Mutating a nanobody against a bacterial MIP18 family-like protein

The starting design is a 118-residue nanobody that sits across a pair of target loops and the neighbouring helical surface. CDR1 and CDR2 meet the loops, while CDR3 and part of the framework lie against the helices. The target is a bacterial MIP18 family-like domain-containing protein, possibly just one domain of it.

Target sequence: MEKREILEILKRVYDPDYVDQSIVDMGLVSEEDITIKDQEIQIAYGLTAPMCPFSAAIGLMIQYAIEKKLGLPVTVRLKEEHRQAGVMEEVLKDPQKCQELISKLHEFGIMERCVRL

Starting nanobody: QVQLVESGGGLVQAGGSLRLSCAASGSTSGISIMGWYRQAPGKERELVAAILLMGGNAYYADSVKGRFTISRDNAKNTVYLQMNSLKPEDTAVYYCAAYNFTAVKQYWGQGTQVTVSS

Here is the predicted structure of the unmutated complex.
């Protein structure tokens, strides 16, 4: 499995506010942001704005897309230069908050519209 | 610590129009999405329309597409639901809702009654 294969999956993931450009097209994640260690995938991602209200949602959509396509464990993190990075780390490692956010992404139709596998 | 205040509900004849307003106050900076749910007697609460506050994209239930329009005024932290071509089946309590994807919290208004007479 190569970083290019993962990047092709991420070209199918979209920001809820930018429906015509993938997160790859927008430059929020690139090949150098992908780390593969012993079948574990780590992805750092960026945001278009310093206080993006969907920062955790984008991370969860990345995780969902890769786990669905490859069936491998994925860890996501917001790049450190973003103000929200510390707060997002706490949200993304809380299973109950992630389950609620995933449920809301489906309820609003965001997951289906933004993860186009 | 978010308060949602609704206005604009009432009684209207079929084919008529109403405009609902919902003003958000308190700790509103993290709210990601605002919108409207409705609940008719004996039915489950259902999403009617929602708008993303940063980018402005709107989402509609199939039953209201083409008749209802959601809009926002971010300077006033207010969303509006323009309801045109109203039908008796639109009769329900309409609840303003807001969601904060960062805090993982849902907020509800008190509800406003919309009654569409045949």
């Amino acid at each position: 499995m190569e970083k290019r294969e993962i990047l092709e999956i991420l070209k199918r993931v979209y920001d809820p506010d930018y429906v015509d450009q993938s997160i790859v097209d927008m430059g929020l994640v690139s090949e150098e942001d992908i780390t593969i260690k012993d079948q574990e995938i780590q992805i750092a991602y960026g945001l278009t704005a310093p206080m993006c209200p969907f920062s955790a949602a984008i991370g969860l959509m990345i995780q969902y897309a890769i786990e669905k396509k490859l069936g491998l464990p994925v860890t996501v993190r917001l790049k450190e230069e973003h103000r929200q990075a510390g707060v997002m780390e706490e949200v993304l490692k809380d299973p109950q908050k992630c389950q609620e956010l995933i449920s809301k992404l489906h309820e609003f139709g965001i997951m289906e519209r933004c993860v186009r596998l | 610590q978010v308060q949602l205040v609704e206005s604009g509900g009432g009684l209207v004849q079929a084919g008529g129009s109403l405009r609902l307003s919902c003003a958000a106050s308190g700790s509103t900076s993290g709210i990601s999405i605002m919108g409207w749910y409705r609940q008719a007697p004996g039915k489950e609460r259902e999403l009617v329309a929602a708008i993303l506050l940063m980018g402005g994209n709107a989402y509609y239930a199939d039953s209201v597409k083409g008749r209802f329009t959601i809009s926002r005024d971010n300077a006033k932290n207010t969303v509006y639901l323009q309801m045109n071509s109203l039908k008796p089946e639109d009769t329900a309590v309409y609840y303003c809702a807001a969601y904060n994807f960062t805090a993982v919290k849902q907020y509800w208004g008190q509800g406003t009654q919309v009654t569409v007479s045949s």

Numbering runs sequentially along each chain, without an antibody scheme. The nanobody's Phe101 reaches among target Phe54, Ala57, Leu101, Lys104, Leu105 and Phe108. Its Ile33 and Leu47 also lean on that Phe108, and its Leu52 rests against target Pro16 and Phe54. Hydrogen bonds link nanobody Ser32 to target Pro53, Tyr37 to target Glu107, and Gly55 to target Asp17.

All structures and outcomes here are computed, with none measured in an assay. Each step mutates the current lead, initially the starting design, and is compared with it.

The first step, Ser32Thr/Phe101Tyr, gives a variant predicted to bind less well than the starting design. In CDR1, threonine still touches target Pro53 but loses serine's hydrogen bond to its backbone and the contact with target Phe54. In CDR3, tyrosine keeps most of phenylalanine's neighbours except target Ala57. Either the added methyl or a hydroxyl in greasy surroundings could be responsible.

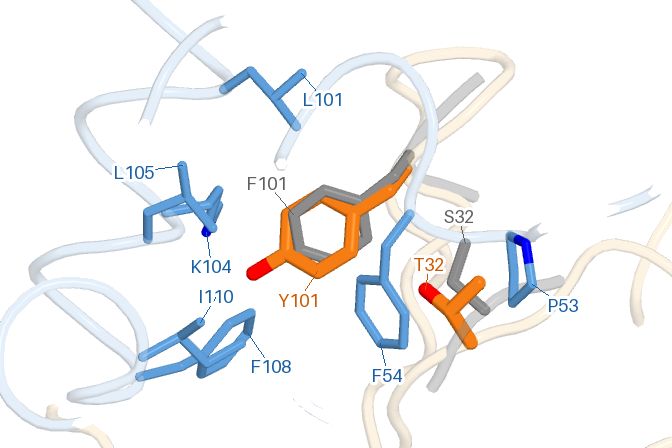
Ser32Thr/Phe101Tyr near target Pro53, Phe54 and Phe108, with old side chains gray, new ones orange and target residues blue. Each close-up shows one of several predicted models, with close polar atoms joined by dashes; the text goes by what most predictions agree on, which may be fewer bonds.

After Ser32Gly/Gln106Met, the nanobody is expected to gain affinity. Glycine only grazes target Pro53 and Phe54, and methionine in CDR3 trades a hydrogen bond to target Lys104 for light contact with it and Phe108. Nanobody Phe101 also loses touch with that lysine. These thinner contacts do not explain the gain, but the pair becomes the current lead.

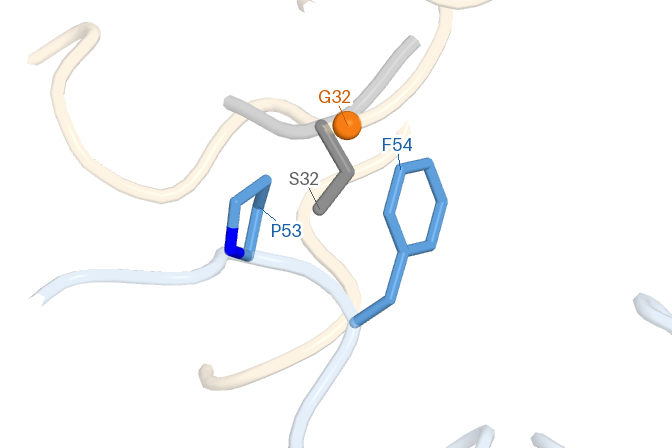
Ser32Gly beside target Pro53 and Phe54.

With Gly32Phe/Ile33Met, predicted binding deteriorates sharply. The new ring lies against target Pro53, and methionine takes over isoleucine's contact with target Phe108. Nanobody Tyr59 and Phe101 pick up contacts around target Phe108 to Ile110, so more touching need not mean a better fit. The mutations are dropped.

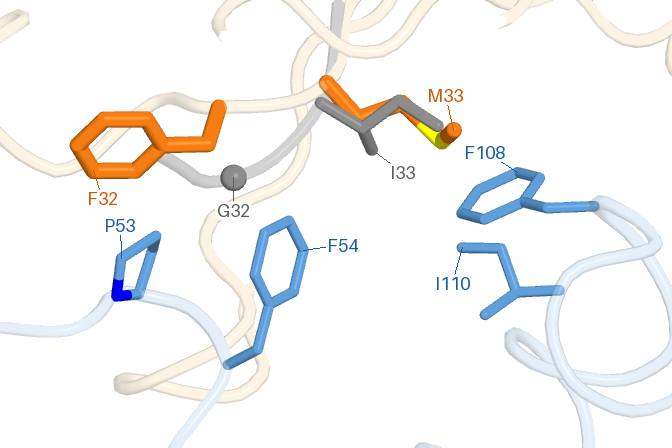
Gly32Phe/Ile33Met with target Pro53, Phe54, Phe108 and Ile110.

The Gly32Phe/Phe101Leu variant is modelled as a weaker binder than the current lead. Phe32 again meets target Pro53. The new leucine touches target Pro53 and Phe54, giving up the helical Leu101, Leu105 and Phe108. It may be too small to span loop and helix, though the CDR1 mutation could also contribute.

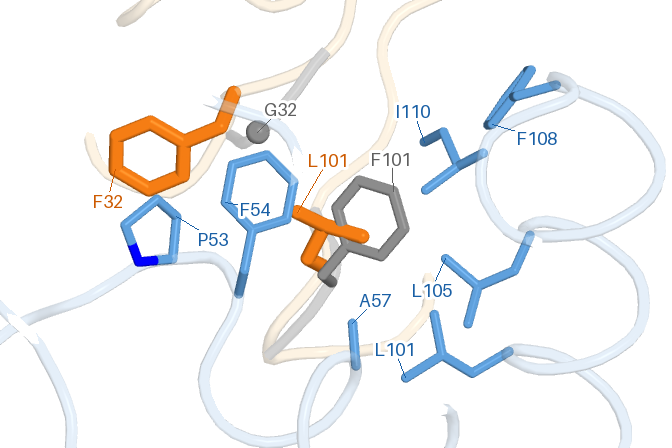
Gly32Phe/Phe101Leu among target Pro53, Phe54, Leu101, Leu105 and Phe108.

Following Gly32Pro/Phe101Leu, the model predicts a loss of affinity. Proline sits against target Pro53 and Phe54, while leucine holds target Phe54 and Leu101 but again misses Leu105 and Phe108. That recurring gap suggests the aromatic ring matters, although proline also restricts a backbone that glycine leaves flexible.

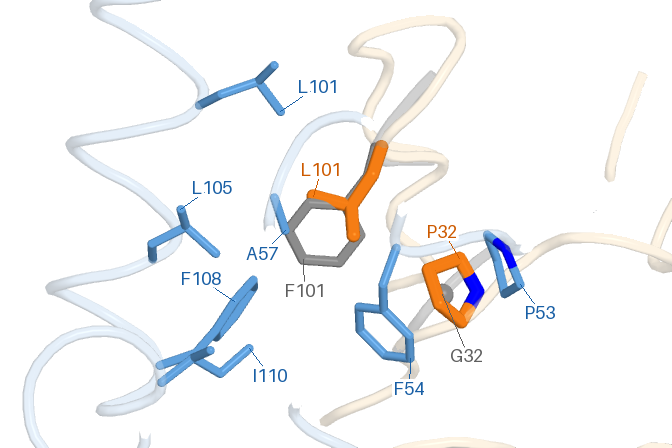
Gly32Pro/Phe101Leu among target Pro53, Phe54, Leu101, Leu105 and Phe108.

For Thr102Asn/Ala103Leu in CDR3, computed binding improves. Threonine rested against target Met88, whereas asparagine hydrogen-bonds to the backbone of target Cys52, Ser55 and Ala56, where a loop turns into a helix. An amide both donates and accepts hydrogen bonds, which suits such a junction. Leucine brushes target Val87 and Lys97, where alanine had no stable contact, and nanobody Phe101 adds target Ile110. Both mutations are carried forward.

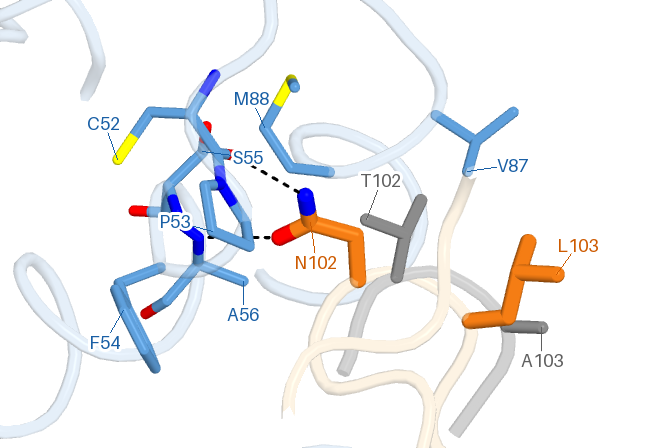
Thr102Asn/Ala103Leu near target Cys52, Ser55, Ala56, Val87 and Met88.

Ala58Tyr/Tyr99Trp yields a far poorer predicted binder than the current lead. In CDR2, the backbone hydrogen bond from position 58 to target Arg113 disappears, as does nanobody Tyr59's contact with that arginine. In CDR3, tryptophan keeps target Lys104 and Phe108 but loses Leu101. The added bulk may unsettle either site.

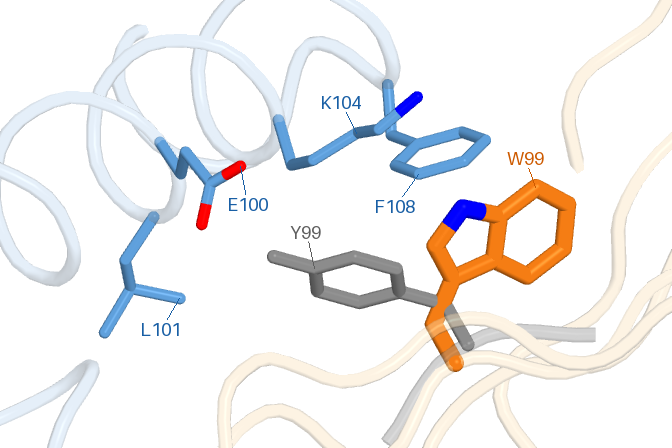
Tyr99Trp facing target Glu100, Leu101, Lys104 and Phe108.

After Leu52Phe/Asn57Pro, affinity is expected to fall. Phenylalanine keeps target Phe54 but exchanges Pro16 for Ile110. Proline touches target Arg113 and cannot make asparagine's hydrogen bond to the backbone of target Pro16. The backbone bonds from nanobody Gly55 to target Asp17 and from Ala58 to target Arg113 also go, suggesting that CDR2 sits differently.

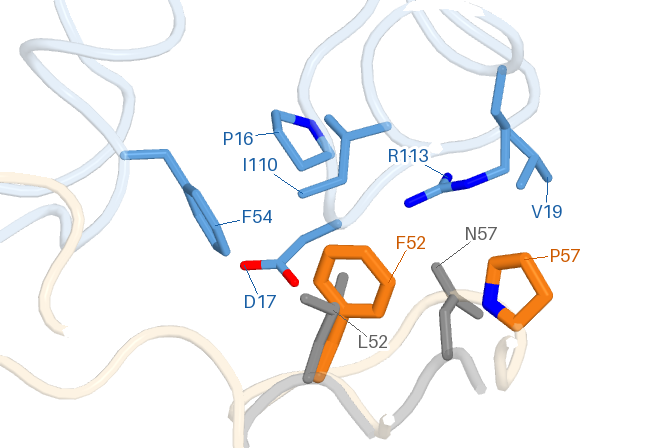
Leu52Phe/Asn57Pro with target Pro16, Asp17, Phe54, Ile110 and Arg113.

With Tyr99Leu/Asn102Pro, modelled binding drops steeply. Leucine retains target Lys104 and Phe108 but loses Leu101. Proline rests on target Met88, with none of asparagine's backbone bonds. Nanobody Phe101 meanwhile shifts from target Leu105, Phe108 and Ile110 toward Pro53 and Ala57, so the disturbance seems to spread along CDR3.

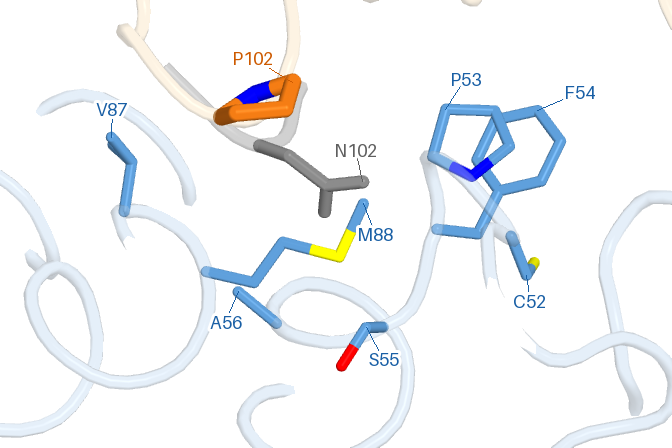
Asn102Pro near target Cys52, Ser55, Ala56 and Met88.

The Lys105Thr variant is predicted to bind about as well as the current lead. Neither side chain at this CDR3 position makes lasting contact with the target, which probably explains why removing the charge matters so little. Lysine stays.

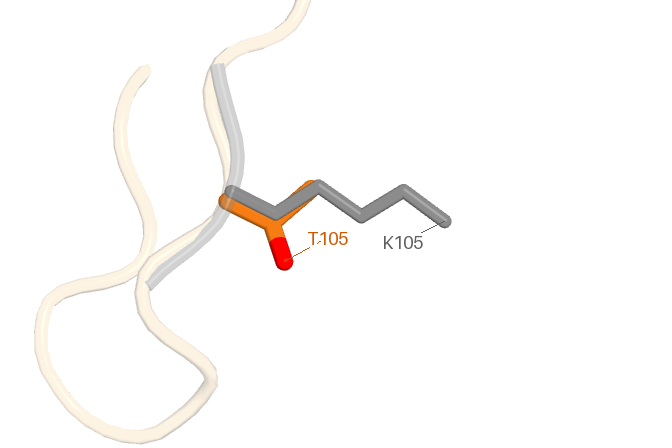
Lys105Thr, with no target residue near enough to draw.

After Leu52Arg/Tyr99Arg, the predicted loss of affinity is large. The model cannot place this variant reliably, so its contacts are unknown. Leucine lay against target Pro16 and Phe54, and tyrosine against target Leu101, Lys104 and Phe108. Positive charges plausibly suit neither of these largely nonpolar sites, particularly the one with a lysine.

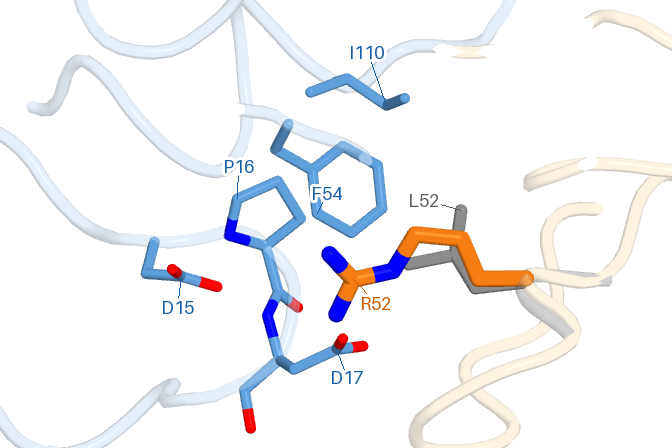
Leu52Arg, overlaid on the earlier design's pose, near target Pro16, Asp17 and Phe54.

For Met54Lys, predicted binding strengthens. This CDR2 side chain leaves target Pro53 to lie along Asp17 and hydrogen-bond to Tyr18, and a positive charge near the aspartate probably helps. Nanobody Asn102 gains a further bond to target Ser55, while Asn57 loses its bond to target Pro16. The variant becomes the current lead.

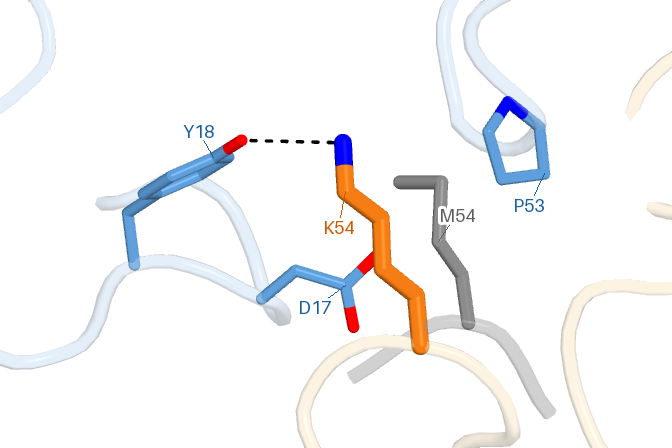
Met54Lys with target Asp17, Tyr18 and Pro53.

Asn102Leu is computed to be a worse binder than the current lead. Leucine touches target Pro53, giving up the hydrogen bonds to target Cys52, Ser55 and Ala56 and the contact with Met88. The side chains are similar in size, so this single mutation points to the amide's polarity.

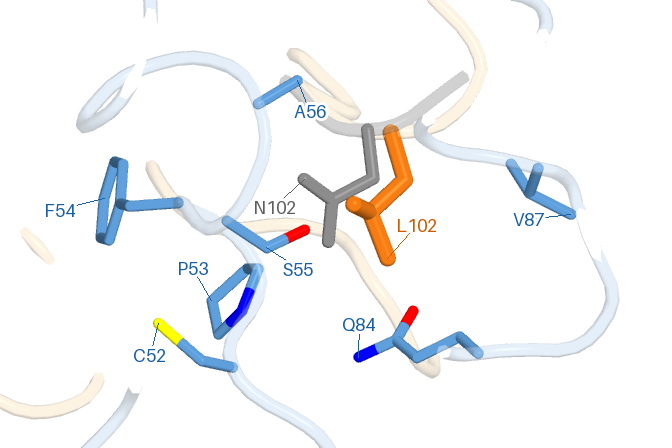
Asn102Leu near target Cys52, Pro53, Ser55 and Ala56.

After Tyr59Phe, expected affinity is on a par with the current lead. Either ring at this CDR2 position lies against target Phe108 and Arg113, so the hydroxyl appears dispensable. Tyrosine is retained.

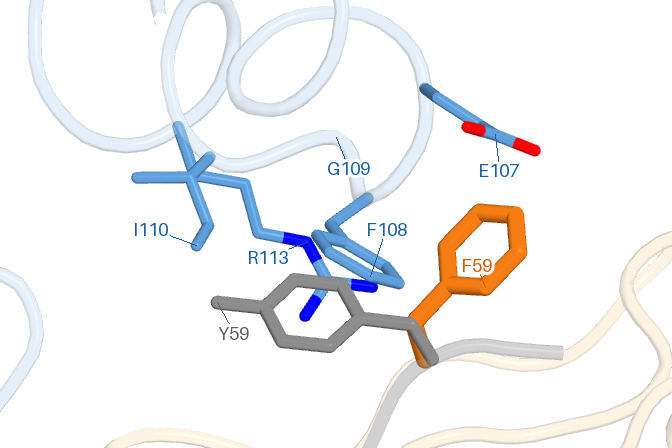
Tyr59Phe beside target Phe108 and Arg113.

With Asn102Thr, predicted binding deteriorates greatly. The restored threonine touches target Met88 and hydrogen-bonds to the backbone of Pro53, but loses the bonds to Cys52, Ser55 and Ala56. Polarity alone seems insufficient without the amide's reach and geometry. Because nanobody Leu103 is still present, this reversal suggests that asparagine drove the earlier gain from Thr102Asn/Ala103Leu.

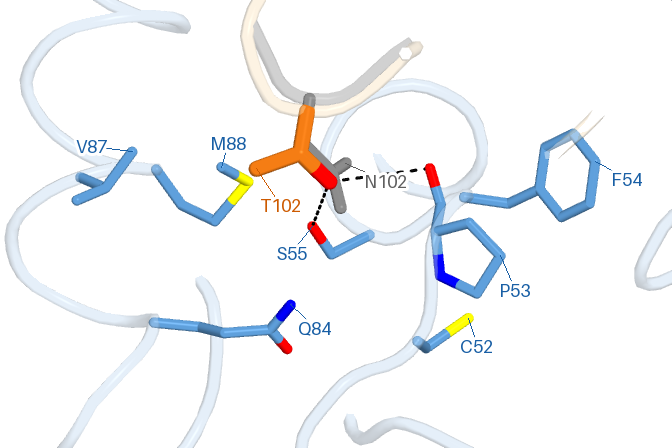
Asn102Thr near target Cys52, Pro53, Ser55 and Met88.

The Tyr59Leu variant roughly matches the current lead in modelled binding. Leucine keeps target Phe108 but lets go of Arg113, and nanobody Tyr99 loses target Leu101. Neither an aromatic ring nor the arginine contact seems essential at position 59, and the lead stands.

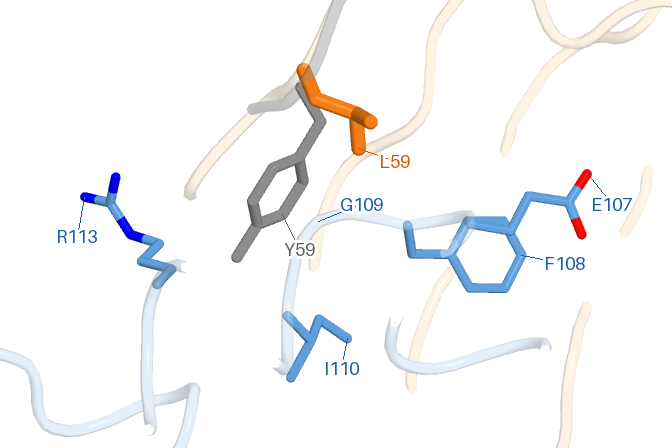
Tyr59Leu beside target Phe108 and Arg113.

Following Leu52Ile, predicted affinity is about level. Isoleucine preserves the contacts with target Pro16 and Phe54 and adds Ile110, while nanobody Asn102 loses its extra bond to target Ser55. Either medium-sized aliphatic side chain appears to fit, and leucine remains.

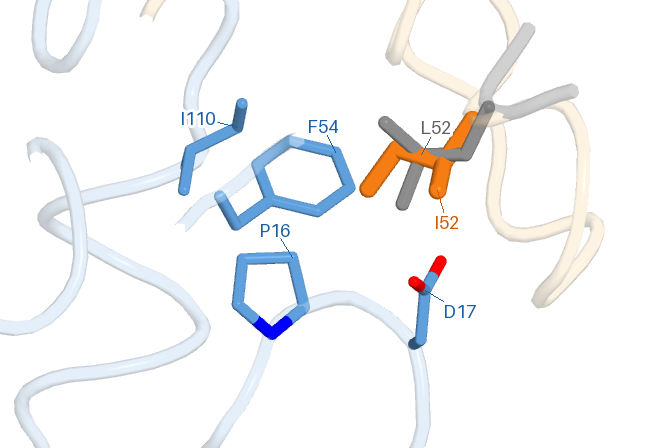
Leu52Ile among target Pro16, Phe54 and Ile110.

For Gly32Val, computed binding weakens. Valine presses against target Pro53 and Phe54, which glycine only skimmed. At the same time, nanobody Leu52, Lys54 and Gly55 lose their respective links to target Pro16, Tyr18 and Asp17. Bulk here may hold CDR2 off its loop, a reading consistent with the poorer predictions for the threonine, phenylalanine and proline variants.

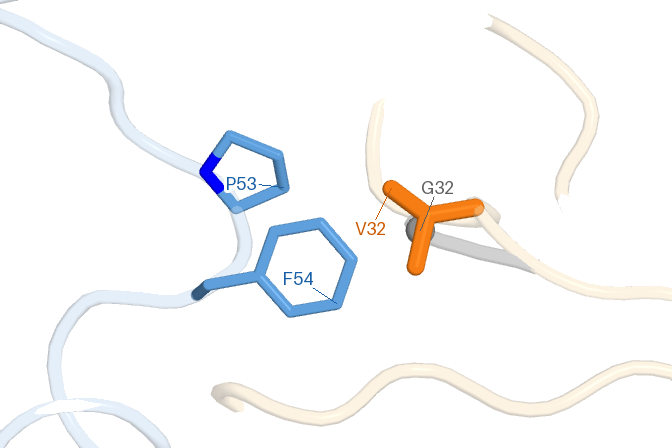
Gly32Val against target Pro53 and Phe54.

Gly30Ala/Ile33Leu in CDR1 is predicted to be about as good a binder as the current lead. Alanine loses glycine's faint contact with target Pro53, and leucine meets target Phe108 as isoleucine does. The hydrophobic contact survives these conservative mutations, which are not adopted.

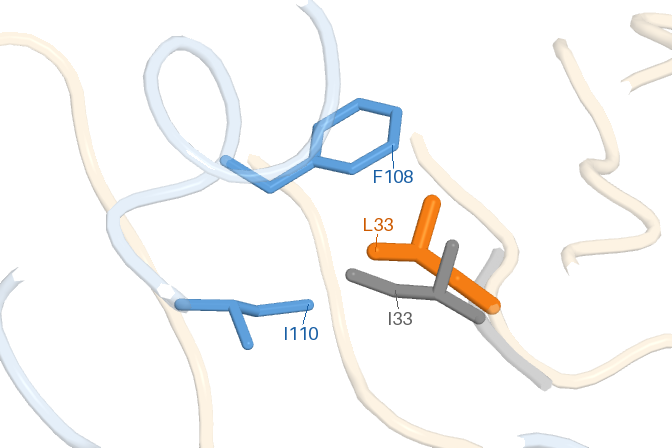
Ile33Leu near target Phe108 and Ile110.

The best design overall carries Ser32Gly/Met54Lys/Thr102Asn/Ala103Leu/Gln106Met. It is predicted to bind far better than the starting nanobody, and its interface is modelled with confidence.

Final nanobody: QVQLVESGGGLVQAGGSLRLSCAASGSTSGIGIMGWYRQAPGKERELVAAILLKGGNAYYADSVKGRFTISRDNAKNTVYLQMNSLKPEDTAVYYCAAYNFNLVKMYWGQGTQVTVSS

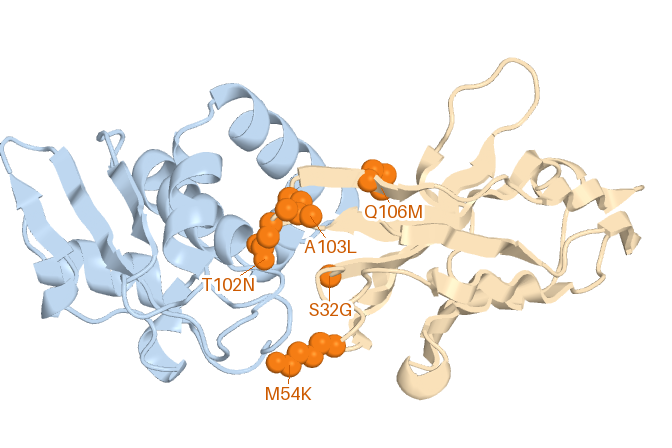
The whole final complex, with the target pale blue, the nanobody pale orange and side chains that differ from the start as orange spheres.

Against this target, the predictions favor a hydrophobic centre with well-placed polar groups around it. Nanobody Phe101 spans target Phe54, Leu101, Leu105, Phe108 and Ile110, while nanobody Ile33, Leu47, Ala50, Tyr59 and Tyr99 gather around that same Phe108. Phe101 and Tyr99 look worth keeping, although they were replaced only alongside other mutations. Nanobody Val104 and Tyr37 also meet the helix, but were never varied.

The clearest predicted preferences are asparagine at nanobody position 102 for the backbone of target Cys52, Ser55 and Ala56, lysine at 54 for target Asp17 and Tyr18, and glycine at 32 to leave room for target Pro53 and Phe54. Leucine or isoleucine serves at 52 and apparently at 33, position 59 accepts tyrosine, phenylalanine or leucine, and 105 takes lysine or threonine. The separate value of nanobody Leu103 and Met106 is unresolved. The predictions argue against bulk at 32, losing the amide at 102 and, less certainly, proline at 57 or arginine at the hydrophobic contacts of 52 and 99.